User: The target is the murein hydrolase activator NlpD, from Gammaproteobacteria.

Target sequence: MKPASGSQVGWRWPARGPLISTFRPKDPLRKGVDIAGQKGDSVLAAANGTVIYAGSALRGYGKLLIVKHNEEYLSAYAHNHKLLVKEGSEVKAGQRIAELGSSGTDRNKLHFEIRRNGQPVDPLAYLPRNP

Starting nanobody, numbered sequentially along the chain: QVQLVESGGGLVQAGGSLKVSCAASGRSLRYYVMAWFRQAPGKEREFVSGIDLTGSTKYADSVKGRFTISRDNTKNTVSLQMDSLKPEDTAVYYCAAEDGGLWSGTDPSYFDYWGQGTQVTVSS

Predicted complex (target, then binder):
Amino acid sequence: MKPASGSQVGWRWPARGPLISTFRPKDPLRKGVDIAGQKGDSVLAAANGTVIYAGSALRGYGKLLIVKHNEEYLSAYAHNHKLLVKEGSEVKAGQRIAELGSSGTDRNKLHFEIRRNGQPVDPLAYLPRNP
Amino acid sequence: QVQLVESGGGLVQAGGSLKVSCAASGRSLRYYVMAWFRQAPGKEREFVSGIDLTGSTKYADSVKGRFTISRDNTKNTVSLQMDSLKPEDTAVYYCAAEDGGLWSGTDPSYFDYWGQGTQVTVSS
Repeated sequence: MKPASGSQVGWRWPARGPLISTFRPKDPLRKGVDIAGQKGDSVLAAANGTVIYAGSALRGYGKLLIVKHNEEYLSAYAHNHKLLVKEGSEVKAGQRIAELGSSGTDRNKLHFEIRRNGQPVDPLAYLPRNP
Repeated sequence: QVQLVESGGGLVQAGGSLKVSCAASGRSLRYYVMAWFRQAPGKEREFVSGIDLTGSTKYADSVKGRFTISRDNTKNTVSLQMDSLKPEDTAVYYCAAEDGGLWSGTDPSYFDYWGQGTQVTVSS
């Protein structure tokens, strides 16, 4: 299934847990949100898409998934303990795609970004108000 | 760690075209944000164009529509096709790489590795 246009992407929360960091556009460490959790907690695809990156080669992200939702939007899921999907996988919103962890960081959390045309944007502007 | 070498600079008439290329060694450039910057005499180094791991491209407003960045992961090169050149495009063009693979921004301080530069001169 191909992702819809950016305004029609059906976003859902990628993890349960308290927000421990929020988006700040001028802070290079605040390009998304951080959601606290426990090692092994489910990390869910925030929208339908195709995995375009699965690995740990990008500095500062640890074990990372990048999912392309359409030509405009992608999302990133960082610090995972274990990746459950690989590059090329089609994923559905709410599908378990990784296990939450602390790879590349100092505590168990999910770092989650939404990027519009390559630019990080505030995920709280897209995610539902109530998980 | 990556080493970057530019080529393809030269003298060209206004309105002409030129292609500069950057060859990377040491590591696949796929894992970097790859960018071109330029510096004219007496001016600060400025962002021209770049491409990140996902294929997302950026262009400075002054070159949008005239310049095209491309990446060849098989040859481990990034290239900048420059069309409709103007005397104002005269500069040393630098290839740069940002470790991390996703855009932080376009400021030179985000870029960890730099080539030696290649001179592009556009005469009227």

Expert: All structures and binding outcomes here are predictions from a computer model, not measurements.

User: What do T54V and G100W do?

Expert: They are expected to hurt badly. Binder T54 in CDR2 rests against target I52, I66 and L74, while G100 in CDR3 grazes target L58, R59 and Y61. The variant has no reliable docked structure. Tryptophan may crowd the space glycine leaves, though valine's loss of the hydroxyl could also matter.

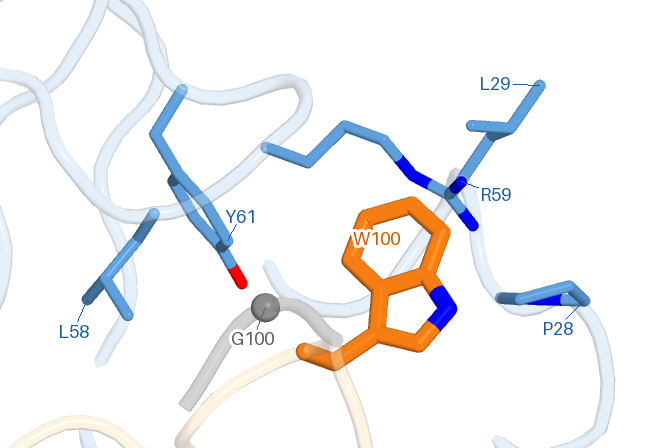
G100W near target L58, R59 and Y61, with the old side chain gray, the new orange and target residues blue. In every panel, a dashed line is a polar contact in that particular model; only those that persist from model to model count as bonds in the text.

User: What about Y31L, S56T and L102R?

Expert: Expect them to hurt greatly. Binder Y31 in CDR1 lies against target A57, S56 hydrogen-bonds to the target's N117 backbone, and L102 nestles among target L58, Y61, I66 and R115. Placement becomes uncertain, perhaps because arginine brings charge into a largely hydrophobic site beside another arginine.

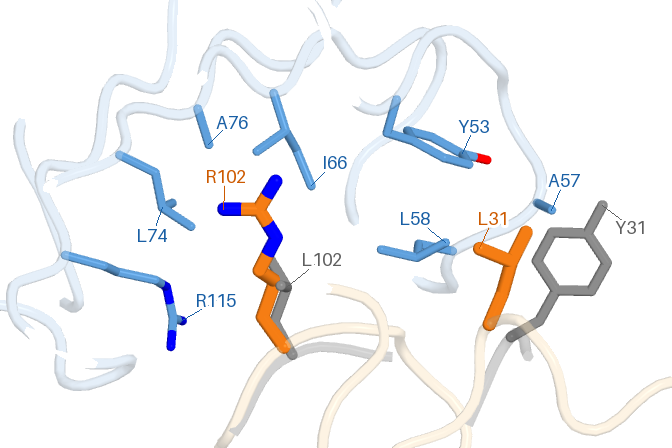
L102R and Y31L overlaid on the earlier pose, near target A57, I66 and R115.

User: And T54A, S56Q and K58F?

Expert: These are expected to help, giving the best design so far. Binder F58 settles against target G118, where lysine only brushed Q119, so a flat ring may suit that loop. Q56 trades the hydrogen bond for packing against target N117, and A54 only skims target I52 and L74. Binder L102 loses its packing with target Y61, and W103 with G118. No substitution can be credited alone.

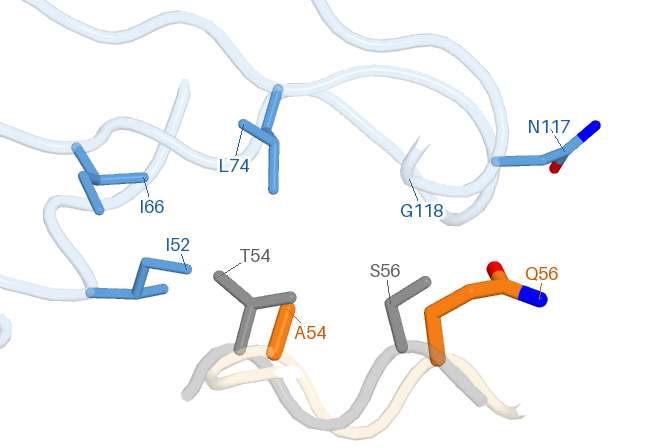
T54A and S56Q near target I52, L74 and N117.

User: From there, what do R30K and L53V do?

Expert: The pair should hurt considerably. Binder R30 forms a salt bridge with target E87, whereas lysine finds no lasting partner. The shorter V53 keeps target L58 but loses Y53, suggesting it underfills this patch. Binder Y31 also leaves target Y53, and L102 exchanges target R115 for Y61.

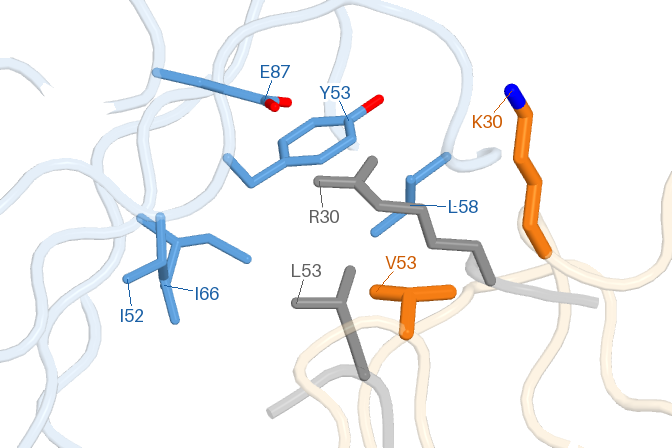
L53V and R30K near target Y53, L58 and E87.

User: How about A54S and L102P?

Expert: They are expected to hurt severely. Binder A54 lightly meets target I52 and L74, and L102 sits against target I66 and R115. No dependable complex emerges. Proline lacks leucine's reach and may distort CDR3, while serine adds polarity beside hydrophobic residues.

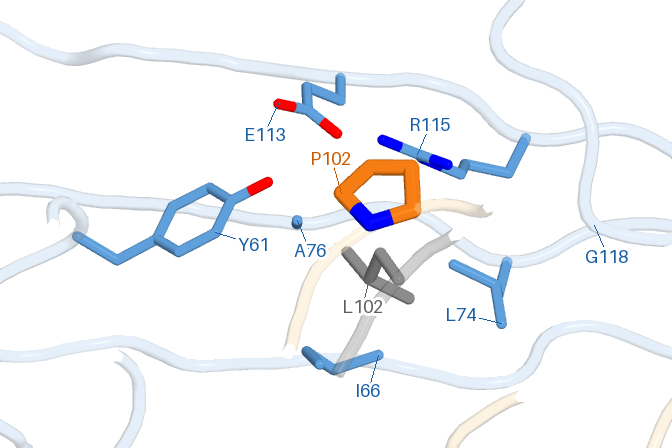
L102P overlaid on the earlier pose, near target I66 and R115.

User: What happens with R30N and L53M?

Expert: The prediction is that they hurt. Binder N30 gives up the salt bridge to target E87 without a steady replacement. M53 keeps target Y53 but loses L58, so a flexible, unbranched chain may fit less snugly than leucine.

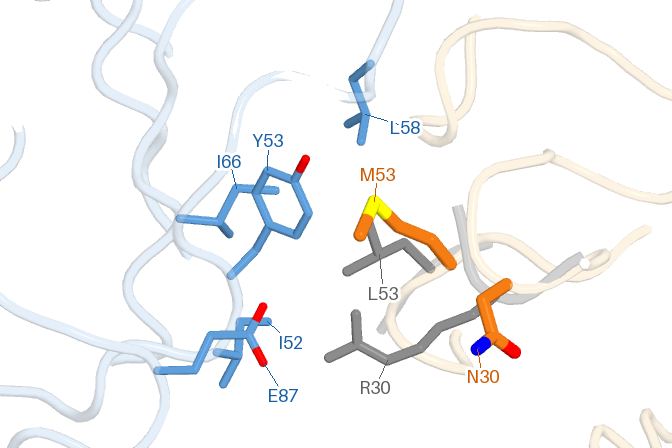
L53M and R30N near target Y53, L58 and E87.

User: And D99Y, L102K and Y110F?

Expert: These CDR3 substitutions are expected to hurt a great deal, leaving the binder without a clear position. Tyrosine cannot keep binder D99's salt bridge to target R59, and K102 would put positive charge by target I66 and R115. Either seems likelier to matter than altering binder Y110, which only grazes target P28.

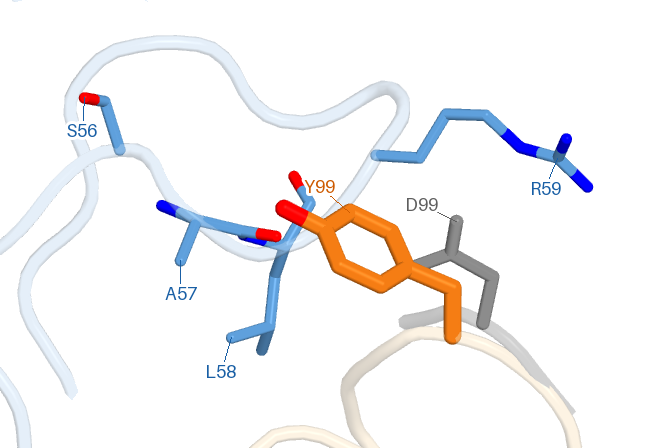
D99Y overlaid on the earlier pose, near target R59.

User: What do R30Y and Q56S do?

Expert: Together they should help, and this becomes the best design so far. Binder Y30 abandons the salt bridge with target E87 and lightly touches target I52 and Y53, so that bridge appears dispensable. The restored S56 skims target N117 and G118, and binder L102 regains target Y61. That recovered packing may contribute, but the contacts do not clearly explain the gain.

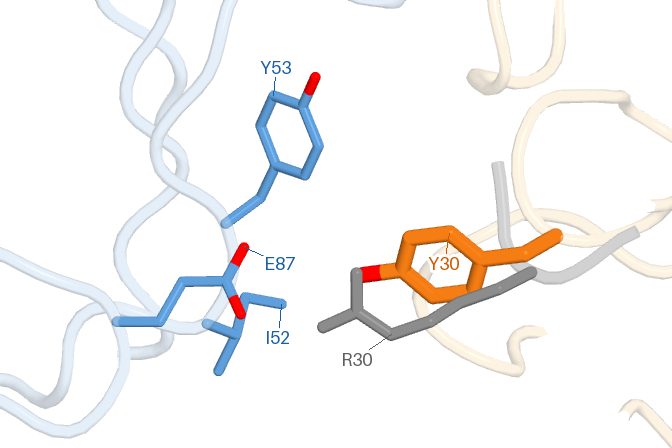
R30Y near target I52, Y53 and E87.

User: On that design, what about S56Y and F58Y?

Expert: They are expected to hurt. Binder Y56 adds hydrogen bonds to the backbone of target E71 and E72 and presses against N117 and G118. Yet binder Y58 only brushes the loop where phenylalanine lay against target G118 and Q119. The neighboring tyrosines may compete for room.

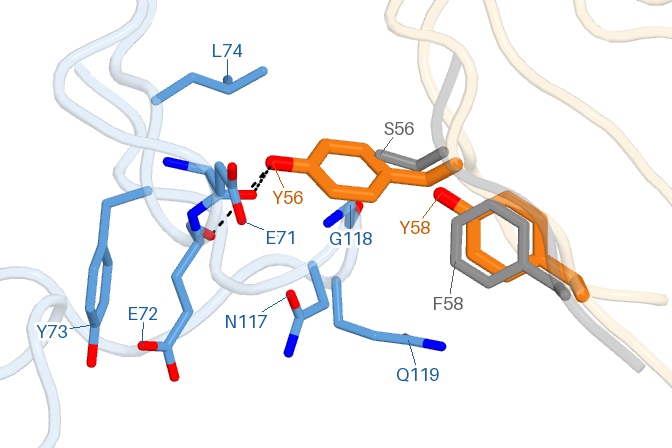
S56Y and F58Y near target E71, E72 and N117 to Q119.

User: How do R27H and G101E fare?

Expert: Expect this step to hurt sharply. Binder R27 in CDR1 hydrogen-bonds to the target's A57 backbone, and G101 sits just by target L58. The variant cannot be placed reliably. Histidine has less reach, and glutamate adds bulk and charge where CDR3 may need glycine's flexibility.

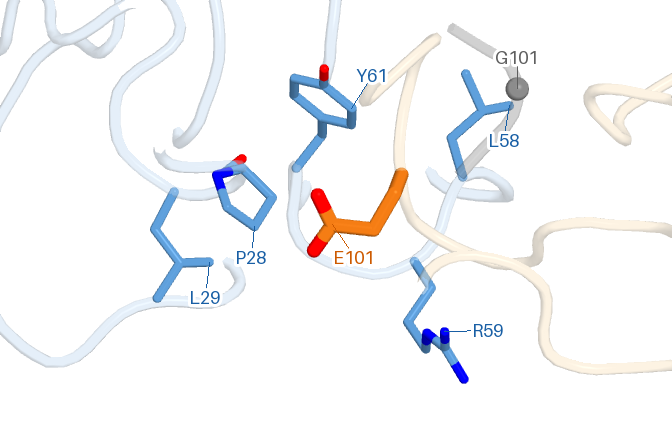
G101E overlaid on the earlier pose, near target L58, R59 and Y61.

User: And Y30H, F58Y and D99A?

Expert: They should hurt heavily, with no trustworthy docking. Alanine removes binder D99's salt bridge to target R59, a plausible cause. However, binder Y30 by target I52 and Y53, and F58 against target G118 and Q119, also become more polar.

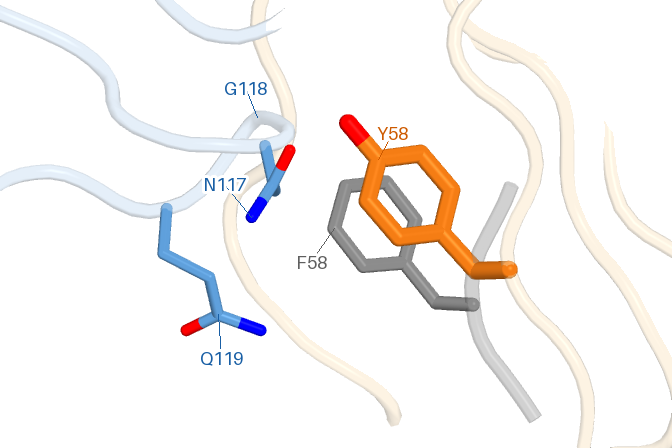
F58Y near target N117, G118 and Q119.

User: What about R27Y, Y30W and D52E?

Expert: This combination is expected to hurt a lot. It replaces binder R27, which bonds to the target's A57 backbone, and enlarges binder Y30, near target I52 and Y53, and D52, near target G118. The binding arrangement becomes unclear. Crowding is possible, but the contacts single out no cause.

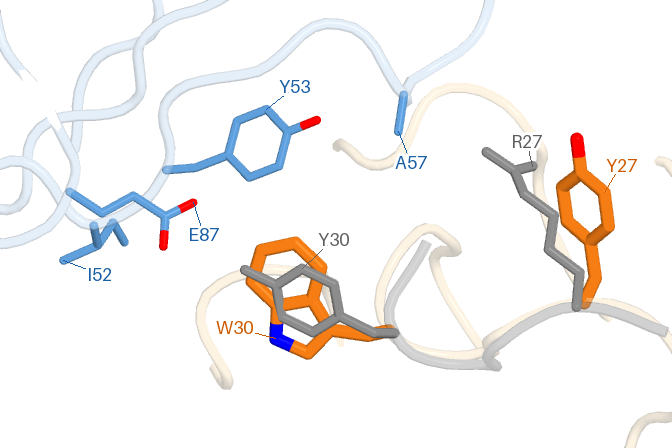
Y30W and R27Y near target I52, Y53 and A57.

User: What do W103Q and Y110F do?

Expert: They are predicted to hurt greatly, and no convincing complex forms. Binder W103 hydrogen-bonds through its backbone to target R115, and Y110 now leans on target P28. Glutamine could in principle keep that bond, so the indole may support the loop's shape, or Y110's hydroxyl may matter.

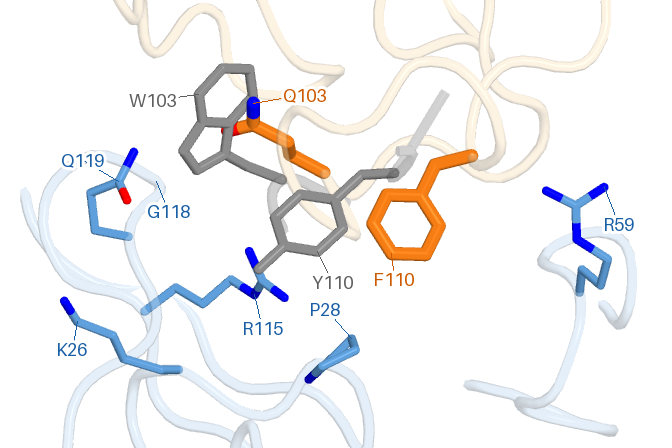
W103Q and Y110F near target P28, R115 and G118.

User: And Y30S with W103L?

Expert: These are expected to hurt. Binder L103 preserves the backbone bond to target R115, but neighboring L102 loses target Y61, and S30 drops tyrosine's light contact with target I52 and Y53. Leucine may support CDR3 less well than tryptophan.

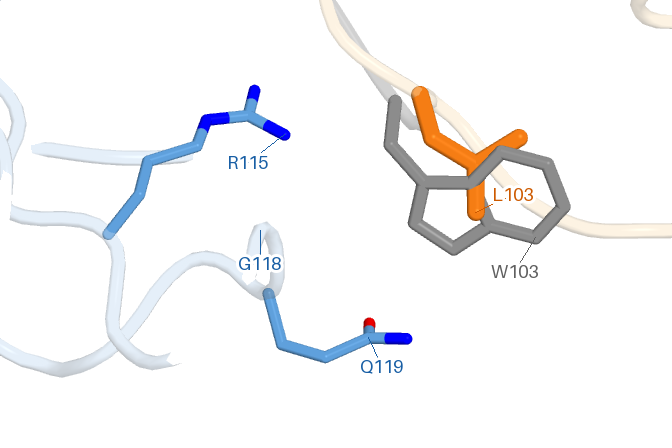
W103L near target R115, G118 and Q119.

User: How about D99M and D112F?

Expert: The pair should hurt severely. Both binder aspartates form salt bridges with target R59, and neither hydrophobic replacement can. The model no longer settles on a placement, probably because that arginine loses its charged partners.

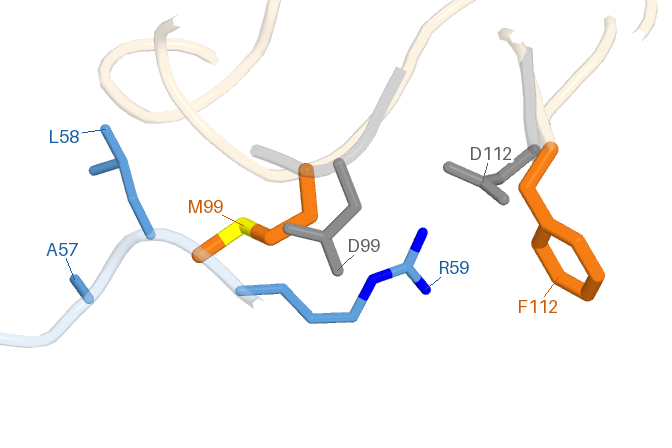
D99M and D112F overlaid on the earlier pose, near target R59.

User: What happens with R27N, L102I and D112E?

Expert: They are expected to hurt badly, leaving the docking uncertain. Binder N27 may fall short of the target's A57 backbone, I102 branches differently against target Y61, I66 and R115, and E112 lengthens the salt-bridge partner of target R59. Shape may matter even when chemistry is conserved.

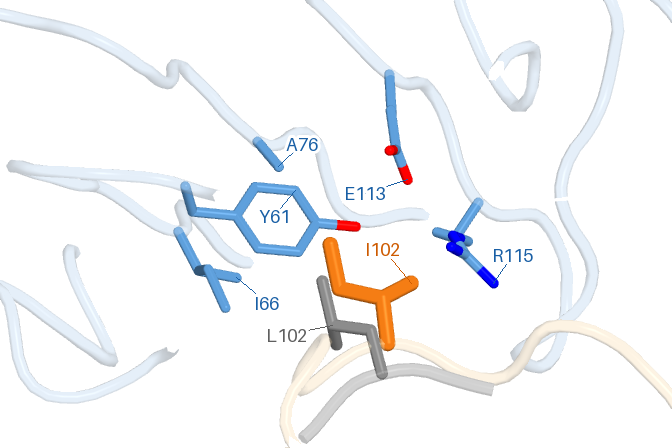
L102I near target Y61, I66 and R115.

User: And L53F with A54T?

Expert: These are expected to help, making a new best design so far. Binder F53 keeps target Y53 and L58 and extends to I66, while the restored T54 rests firmly on target L74. Binder L102 gains target L58, although R27 loses its bond to the target's A57 backbone. Fuller coverage of the hydrophobic patch is the likely benefit, and either substitution may contribute.

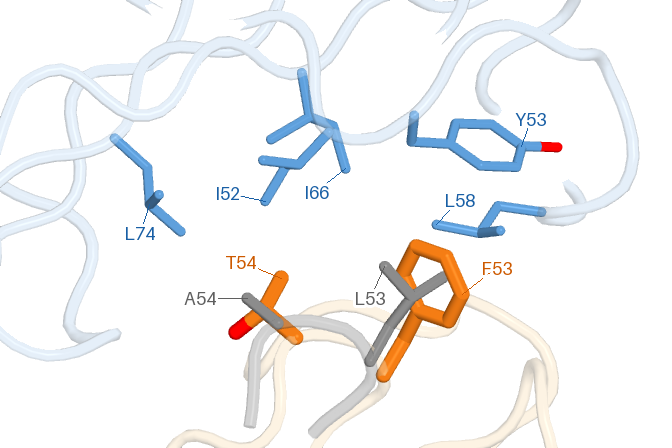
L53F and A54T near target Y53, L58, I66 and L74.

User: Which design is best overall?

Expert: The one from that step, which differs from the start by R30Y, L53F and K58F. Its modelled interface is confident, and it is predicted to bind far better than the starting nanobody.

Final sequence: QVQLVESGGGLVQAGGSLKVSCAASGRSLYYYVMAWFRQAPGKEREFVSGIDFTGSTFYADSVKGRFTISRDNTKNTVSLQMDSLKPEDTAVYYCAAEDGGLWSGTDPSYFDYWGQGTQVTVSS

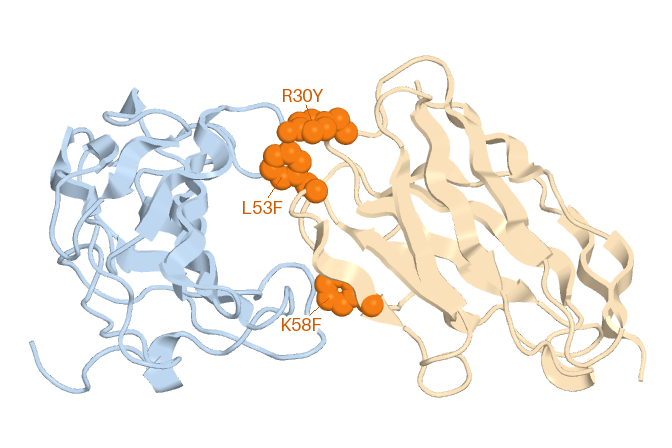
The final complex, target pale blue and binder pale orange, with side chains that differ from the start as orange spheres.

User: What does this target want from a binder?

Expert: The predictions favor hydrophobic coverage of target Y53, L58, Y61, I66 and L74, supplied by phenylalanine at binder position 53, threonine at 54 and leucine at 102. Around that core, they favor aromatic rings: binder Y31 on target A57 and L58, F58 on target G118 and Q119, and Y110 on target P28. Binder D99 supplies negative charge for target R59, while the backbones of binder W103 and S104 hydrogen-bond to target R115 and K31.

Combinations that replace binder L102 or W103, remove D99's charge, or enlarge G100 or G101 are all disfavored, though blame is shared with accompanying substitutions. The salt bridge to target E87 appears unnecessary. Binder R27 ends up near the like-charged target R59, yet every variant replacing it is predicted to do much worse, so it is safer kept.